The target is the molecular chaperone Tir from Verrucomicrobiota, or possibly one domain of it: METLKQYLATLKNTLGLDKLELNDDNQTYLLFDDIILVQITYKDDDSVELLAKLGVVDADNEALYQRIMEANLFWNGTEGAILSMDPVSQSIELVRRELMPDIPDYKFFEKRIESFVNVAEHWIKTIAEESGSEANAAVGMQI

The starting design is a minibinder of 73 residues: MTMRELLEANLPGTFELLGETPRYQIWRWIDPDGRRHIVQAPAIPEMRDGELVARLVPFIPPEEDVARVPRNR

Structure prediction before any mutation:
Amino acid sequence: METLKQYLATLKNTLGLDKLELNDDNQTYLLFDDIILVQITYKDDDSVELLAKLGVVDADNEALYQRIMEANLFWNGTEGAILSMDPVSQSIELVRRELMPDIPDYKFFEKRIESFVNVAEHWIKTIAEESGSEANAAVGMQI
Amino acid sequence: MTMRELLEANLPGTFELLGETPRYQIWRWIDPDGRRHIVQAPAIPEMRDGELVARLVPFIPPEEDVARVPRNR
């Protein structure tokens, strides 16, 4: 926990933020461009978890779910994160969990955050293009 | 019915839109006690058995826990 607190303090200063610290639930949040909300959680096994919710997709969008499964294969489309679906909300979620010892210094932590946000942004756009276009086409015309 | 109307019907207080994508929106929610929250809600509202909110919008951190970052591109 102390290493993550130090990384967050350094990130706060690097980004010019007023505050970035774990709350009573060991969580903090970054909101990039007022559109990408990233939850950072410290876990009891000395790991850090990054989570972003990328948008709701219909459960019958088989093509999009196949692309998600393919992207997870060897992390080729996720840069070390995992794409999943929350069955309660049907929201597609990006998650990365990593033991703190596997993040040896602040520079590695900063790159983890940057990589995660870039992947989230890419998939937000991909999900919007696939689900919106195909869903509308299926309703209005058979494609 | 707009997403604002659905949020206002299910969460007492006021809402300010901060940002949006085609699939979801980011709002500031000020509850009746004056507490500020960040809410991530789907861009297309959906009612399920008269319930939208608690089951479909699980991301409602207090604003004090959220650091807002403009990204340089």

The site combines an exposed strand edge with hydrophobic surface around it. Binder residues 65 to 69 run alongside the target strand, pairing backbone to backbone with its Tyr29, Leu31 and Asp33. Elsewhere, binder Phe59 lies against target Tyr29, Leu37 and Lys53, while binder Tyr24 reaches a patch formed by target Ile35, Leu54 and Ile124.

All structures and outcomes described here are computed predictions, untested by experiment. Each candidate is made from, and compared with, the best design so far, called the parent sequence.

## Candidate 1: Ala67→Ser

Binder Ala67, in the fifth strand, touches target Leu17 and forms backbone hydrogen bonds with target Tyr29 and Leu31. Serine is predicted to weaken binding greatly, and the change is dropped.

The binder can no longer be placed reliably on the target, so no new contacts can be described. A likely explanation is that the hydroxyl enters a tight, nonpolar space, where it gives up water without finding a hydrogen-bond partner.

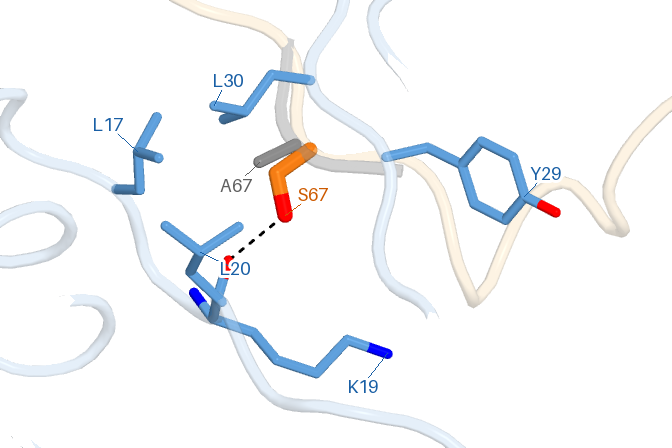
Ala67→Ser, with the old side chain in gray, the new one in orange, and target Leu17, Lys19, Leu20, Tyr29 and Leu30 in blue. Dashes in these pictures mark polar contacts in a single prediction; some don't hold up in repeat predictions, and the text doesn't count them.

## Candidate 2: Pro58→Ala

Pro58 sits in the binder's fourth strand, against target Lys53. With alanine there, the design is a better predicted binder and becomes the parent sequence.

Ala58 keeps the contact and adds a hydrogen bond from its backbone to Lys53. Proline lacks an amide hydrogen and restricts backbone angles, so removing it probably lets the strand settle more naturally against the target.

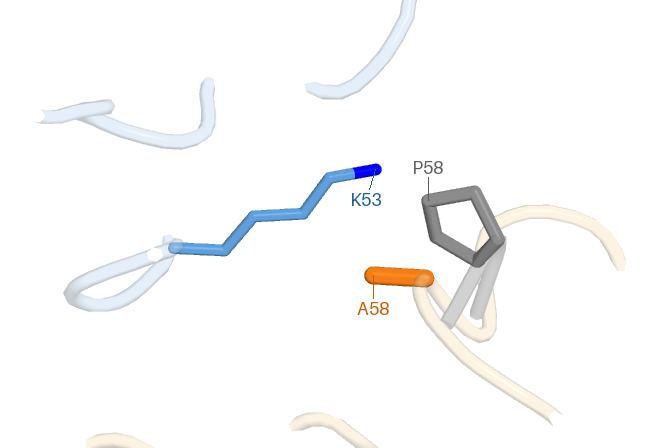
Pro58→Ala beside target Lys53.

## Candidate 3: Tyr24→Trp, Phe59→Asn, Val69→Met

Binder Tyr24, in the second strand, covers its hydrophobic patch and hydrogen-bonds to the backbone of target Ile35. Phe59, in the fourth, spans target Tyr29, Leu37, Gln39, Leu51 and Lys53. Val69, in the fifth, joins the strand pairing and nestles among target Leu15, Leu17 and Phe32. The combination underperforms badly in silico and is discarded.

No dependable arrangement of the complex emerges. Asparagine removes a broad aromatic surface, while tryptophan and methionine may crowd their sites, but the loss cannot be assigned to any one change.

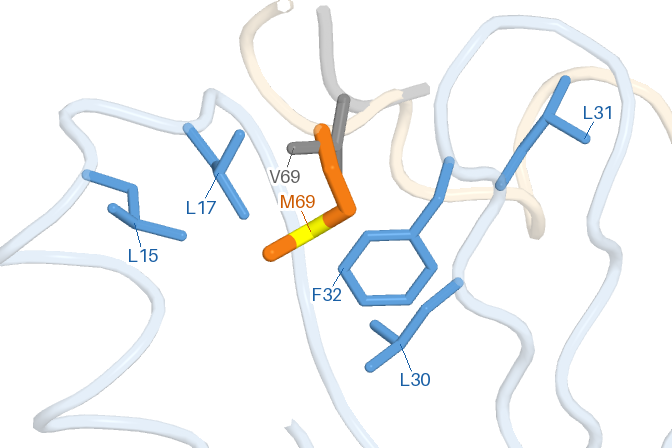
Val69→Met among target Leu15, Leu17, Leu30, Leu31 and Phe32.

## Candidate 4: Ala58→Ser

Binder Ala58 rests on target Lys53 and hydrogen-bonds to it through the backbone. Predicted binding is essentially unchanged with serine, so alanine stays.

Ser58 only grazes Lys53. Since the hydrogen bond disappears at no evident cost, the earlier gain at this position more likely reflects the removal of proline than that particular bond.

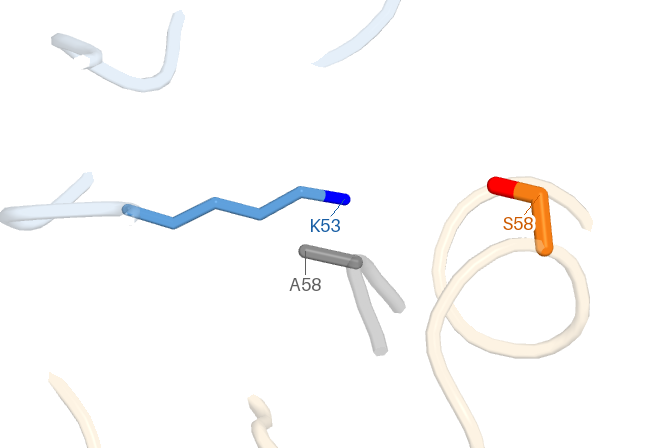
Ala58→Ser near target Lys53, with the old binder laid onto the new pose.

## Candidate 5: Pro12→Ala, Pro61→Val, Pro70→Arg

Binder Pro12 lies in a loop with no lasting target contact, Pro61 in the fourth strand meets target Tyr29, and Pro70 in a loop brushes target Asp33. Together the replacements are predicted to strengthen binding, and all three are carried forward.

The contacts hardly differ and do not explain the gain. Ala12 remains free of the target, Val61 still meets Tyr29, and Arg70 lightly touches target Asp33 and Asp34. A less constrained backbone or a positive charge near those aspartates could help, but no change is tested alone.

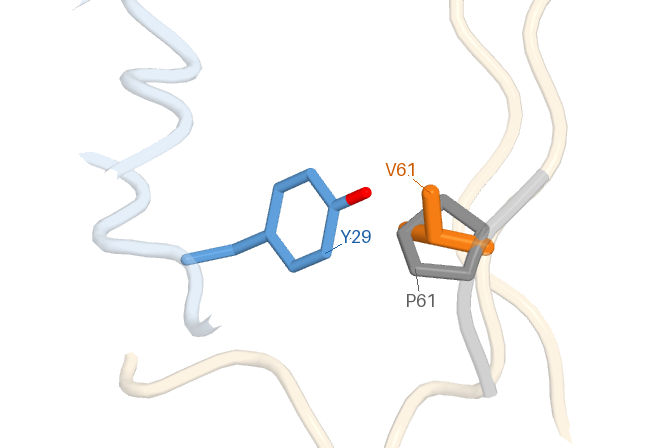
Pro61→Val against target Tyr29.

## Candidate 6: Pro42→Ser

Pro42, in the binder's third strand, makes only glancing contact with target Val56. The serine variant is predicted to bind more tightly and becomes the parent sequence.

Ser42 now sits against Val56, and binder Ile44 and Val57 close in on the same residue. Releasing the proline constraint plausibly lets this part of the sheet fit around the target loop, which may matter more than the hydroxyl itself.

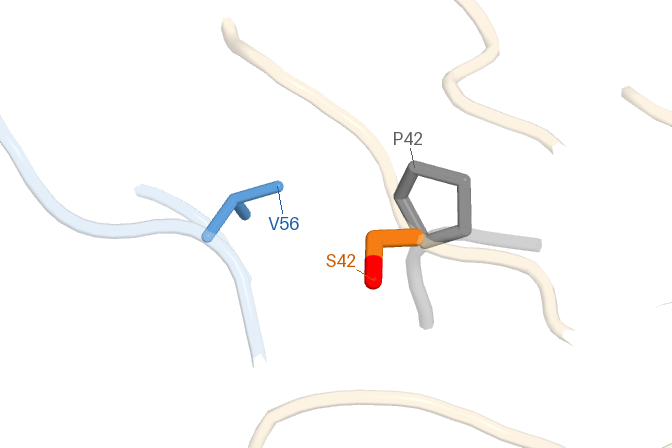
Pro42→Ser next to target Val56.

## Candidate 7: Arg68→Glu

Binder Arg68, in the fifth strand, lies over target Leu31 and forms a salt bridge with target Asp34. Reversing the charge leaves predicted binding about the same, and arginine is retained.

Glu68 loses these interactions and puts a negative charge close to Asp34. The contacts do not account for this tolerance, although water may screen the charges enough that neither attraction nor repulsion counts for much.

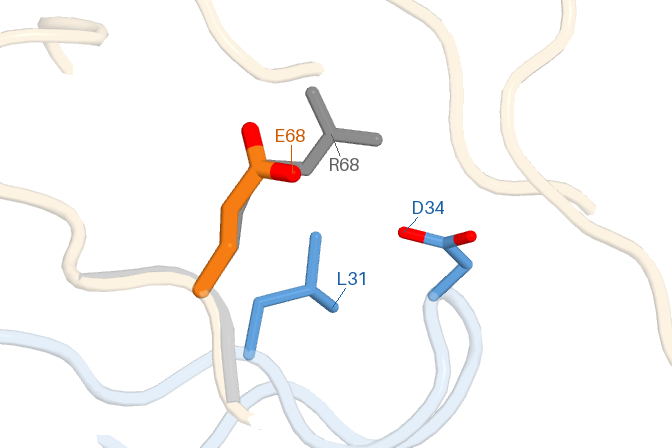
Arg68→Glu with target Leu31 and Asp34.

## Candidate 8: Arg23→Lys

From a binder loop, Arg23 hydrogen-bonds to the backbone of target Val56 and leans on target Ala128 and Ser131. Lysine performs comparably in silico and is not adopted.

Lys23 preserves the hydrogen bond, touches target Ile127 and Ala128, and gains a salt bridge with target Glu134. Either long, positive side chain appears able to fill the role, and the added ion pair brings no evident benefit.

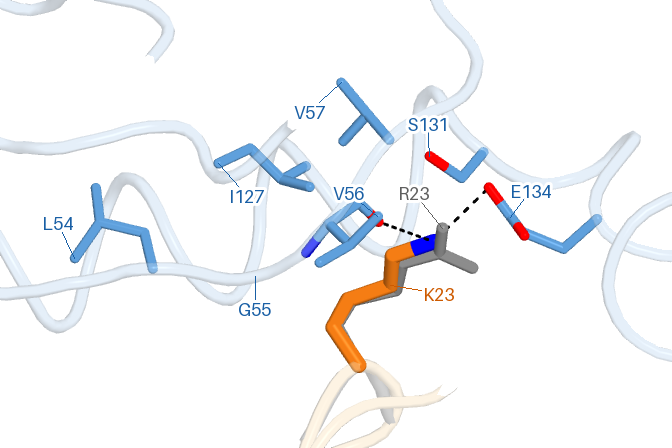
Arg23→Lys amid target residues including Val56, Ile127, Ser131 and Glu134.

## Candidate 9: Thr2→Lys, Ile44→Pro, Pro45→Phe

Near the binder's amino terminus, Thr2 contacts target Gln142. In the third strand, Ile44 touches target Val56 and Gln90, while Pro45 has no persistent partner. The changes have no clear net effect on predicted binding, and the parent sequence stands.

Lys2 loses steady contact, Pro44 keeps only Val56, and Phe45 skims target Ala138 and Met141. Small losses and gains may cancel, or each may simply be unimportant.

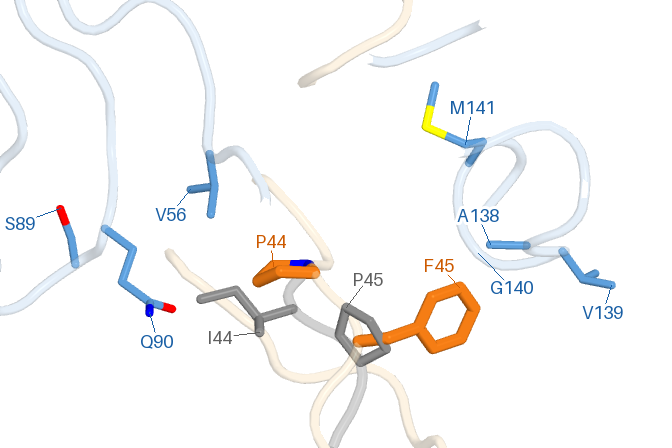
Ile44→Pro and Pro45→Phe near target residues including Val56, Gln90, Ala138 and Met141.

## Candidate 10: Met3→Gln

Met3, in the binder's helix, rests against target Val139. Glutamine makes neither a better nor a poorer predicted binder, so methionine remains.

Gln3 gives up that hydrophobic contact and just reaches target Gln142. The target's carboxy-terminal end may be too mobile for a contact there to contribute much.

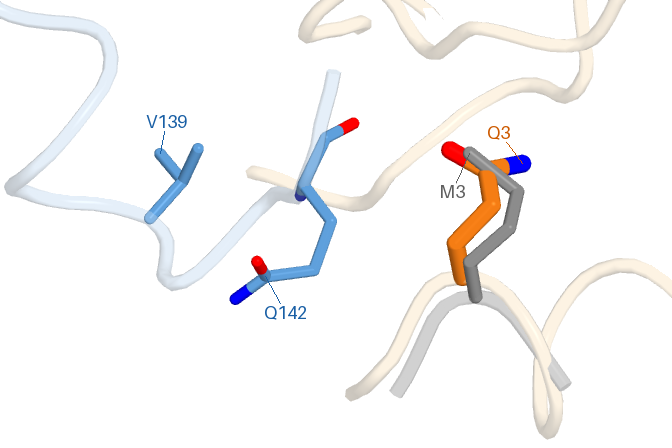
Met3→Gln with target Val139 and Gln142.

## Candidate 11: Glu20→Thr, Tyr24→Phe, Asp65→Asn

Binder Glu20, in the first strand, brushes target Ile35, Met141 and Ile143. Tyr24 combines ring packing with a hydrogen bond to the Ile35 backbone. Asp65, in a loop, hydrogen-bonds to target Asn23 and pairs with the backbone of target Tyr29. This candidate is predicted to bind about as tightly as the parent sequence, and none of its changes is kept.

The hydrogen bonds to Ile35 and Asn23 vanish, and Thr20 only grazes Ile35. However, Phe24 still covers target Ile35, Leu54 and Ile124, and Asn65 retains its packing and backbone pairing. Those conserved features probably matter more than the lost bonds, though compensation among the changes is possible.

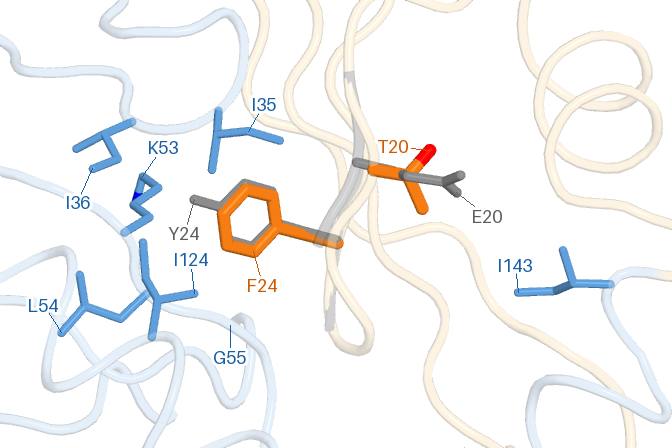
Tyr24→Phe and Glu20→Thr near target residues including Ile35, Leu54, Ile124 and Ile143.

## Candidate 12: Thr2→Ser

This change removes a methyl group from binder Thr2, which contacts target Gln142. Predicted binding holds level, and threonine stays.

Ser2 makes only a faint contact with target Ile143. As with lysine here, losing Gln142 has no apparent cost, which suggests a peripheral interaction.

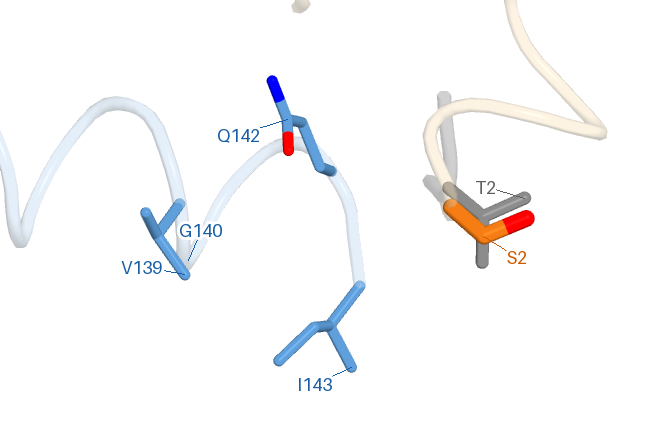
Thr2→Ser near target Val139, Gly140, Gln142 and Ile143.

## Candidate 13: Asn10→Glu

Asn10 belongs to the binder's helix and has no stable contact with the target. The glutamate variant roughly matches the parent sequence in silico and is set aside.

Glu10 also stays clear of the target, so its charge presumably has little there to act on.

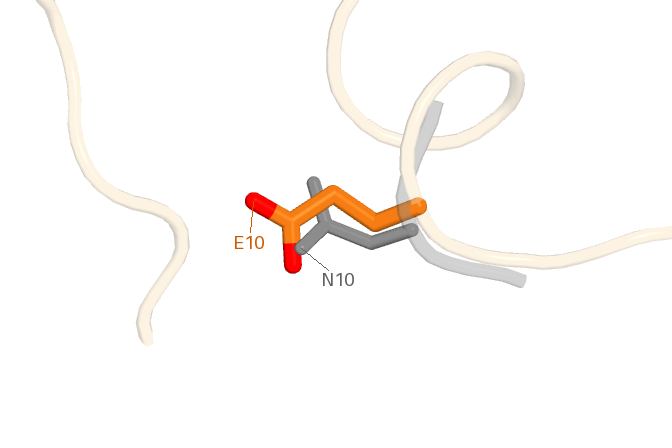
Asn10→Glu, with no target residue close enough to be drawn.

## Candidate 14: Leu17→Phe

The binder's own Leu17, in its first strand, lies against target Met141. Phenylalanine is predicted neither to strengthen nor to weaken binding appreciably, and leucine is retained.

Phe17 finds no lasting target contact. This again suggests that the end of the target chain offers little grip.

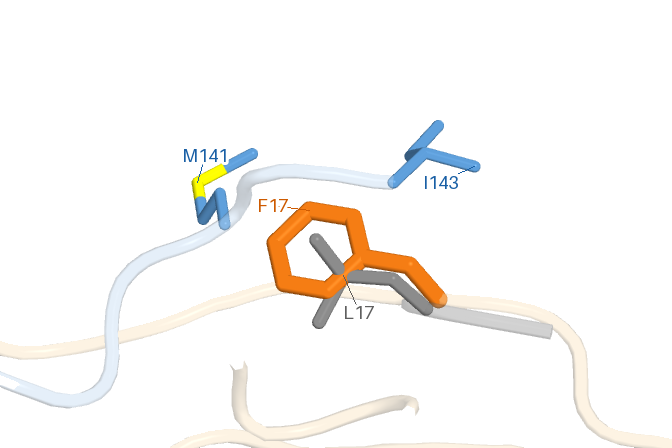
Binder Leu17→Phe with target Met141 and Ile143.

## Candidate 15: Glu20→Ile

Binder Glu20, at the fringe of target Ile35, Met141 and Ile143, now becomes a hydrophobic residue. Predicted binding is effectively unchanged, so glutamate remains.

Like threonine before it, Ile20 merely brushes Ile35. The position seems too far from the target surface for its chemistry to matter much.

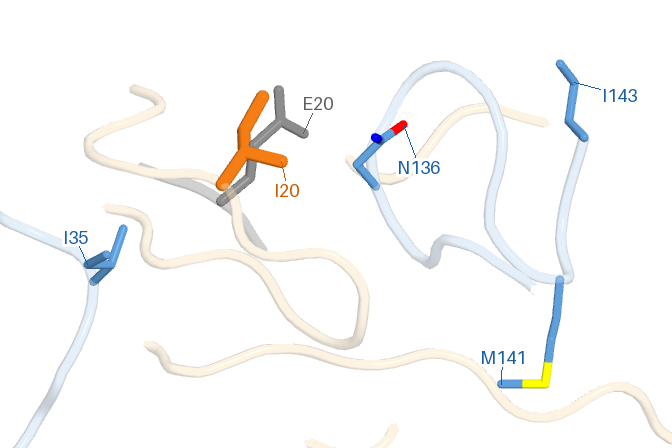
Glu20→Ile near target Ile35, Asn136, Met141 and Ile143.

## Candidate 16: Val69→Ile

Binder Val69 sits among target Leu15, Leu17 and Phe32, with its backbone paired to target Leu31 and Asp33. Isoleucine gives an equivalent predicted binder, and valine is kept.

Ile69 preserves these contacts and also reaches target Leu30, while the backbone of binder Asp65 gains a hydrogen bond to target Thr28. The pocket apparently accepts a slightly larger branched side chain without rewarding it.

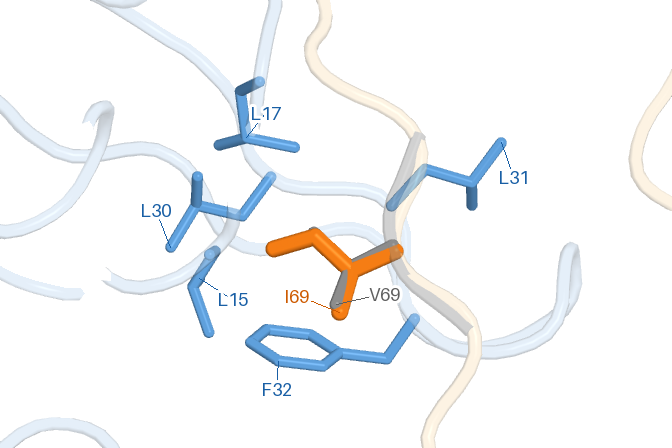
Val69→Ile among target Leu15, Leu17, Leu30, Leu31 and Phe32.

## The resulting design

The best design overall is candidate 6: MTMRELLEANLAGTFELLGETPRYQIWRWIDPDGRRHIVQASAIPEMRDGELVARLVAFIVPEEDVARVRRNR

It carries Pro12→Ala, Pro42→Ser, Pro58→Ala, Pro61→Val and Pro70→Arg. It is a far better predicted binder than the starting design, and its interface is modelled with confidence.

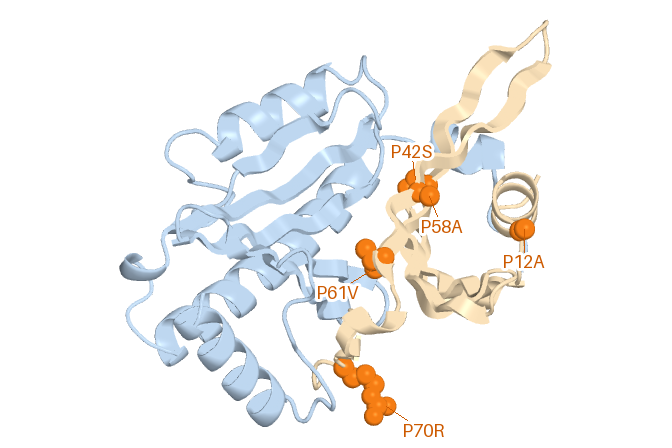
The whole final complex, with the target in pale blue, the binder in pale orange, and side chains that differ from the start as orange spheres.

## What this target wants from a binder

The predictions favor a binder strand paired with the target's edge from Tyr29 to Asp33. Along it, binder position 67 appears to need a small, nonpolar side chain, since even serine in place of alanine sharply reduces predicted binding. Position 69 suits a branched hydrophobic residue, either valine or isoleucine.

Around this strand, the favored designs place tyrosine or phenylalanine at binder position 24, against target Ile35, Leu54 and Ile124. They keep Phe59 over target Tyr29, Leu37 and Lys53, and use arginine or lysine at position 23 to reach the backbone of target Val56. Binder Arg71 forms salt bridges with target Asp33 and Glu121, though its importance is untested. Enlarging positions 24 and 69 while removing the ring at 59 is a combination to avoid.

The predictions also favor replacing proline in the strands that meet target Lys53 and Val56, with alanine or serine at binder position 58 and serine at 42. Every retained change removes a proline, but only these two are shown to help on their own. By comparison, altering the salt bridges at positions 23 and 68, or the contacts with the target's carboxy-terminal end, makes little difference to predicted binding.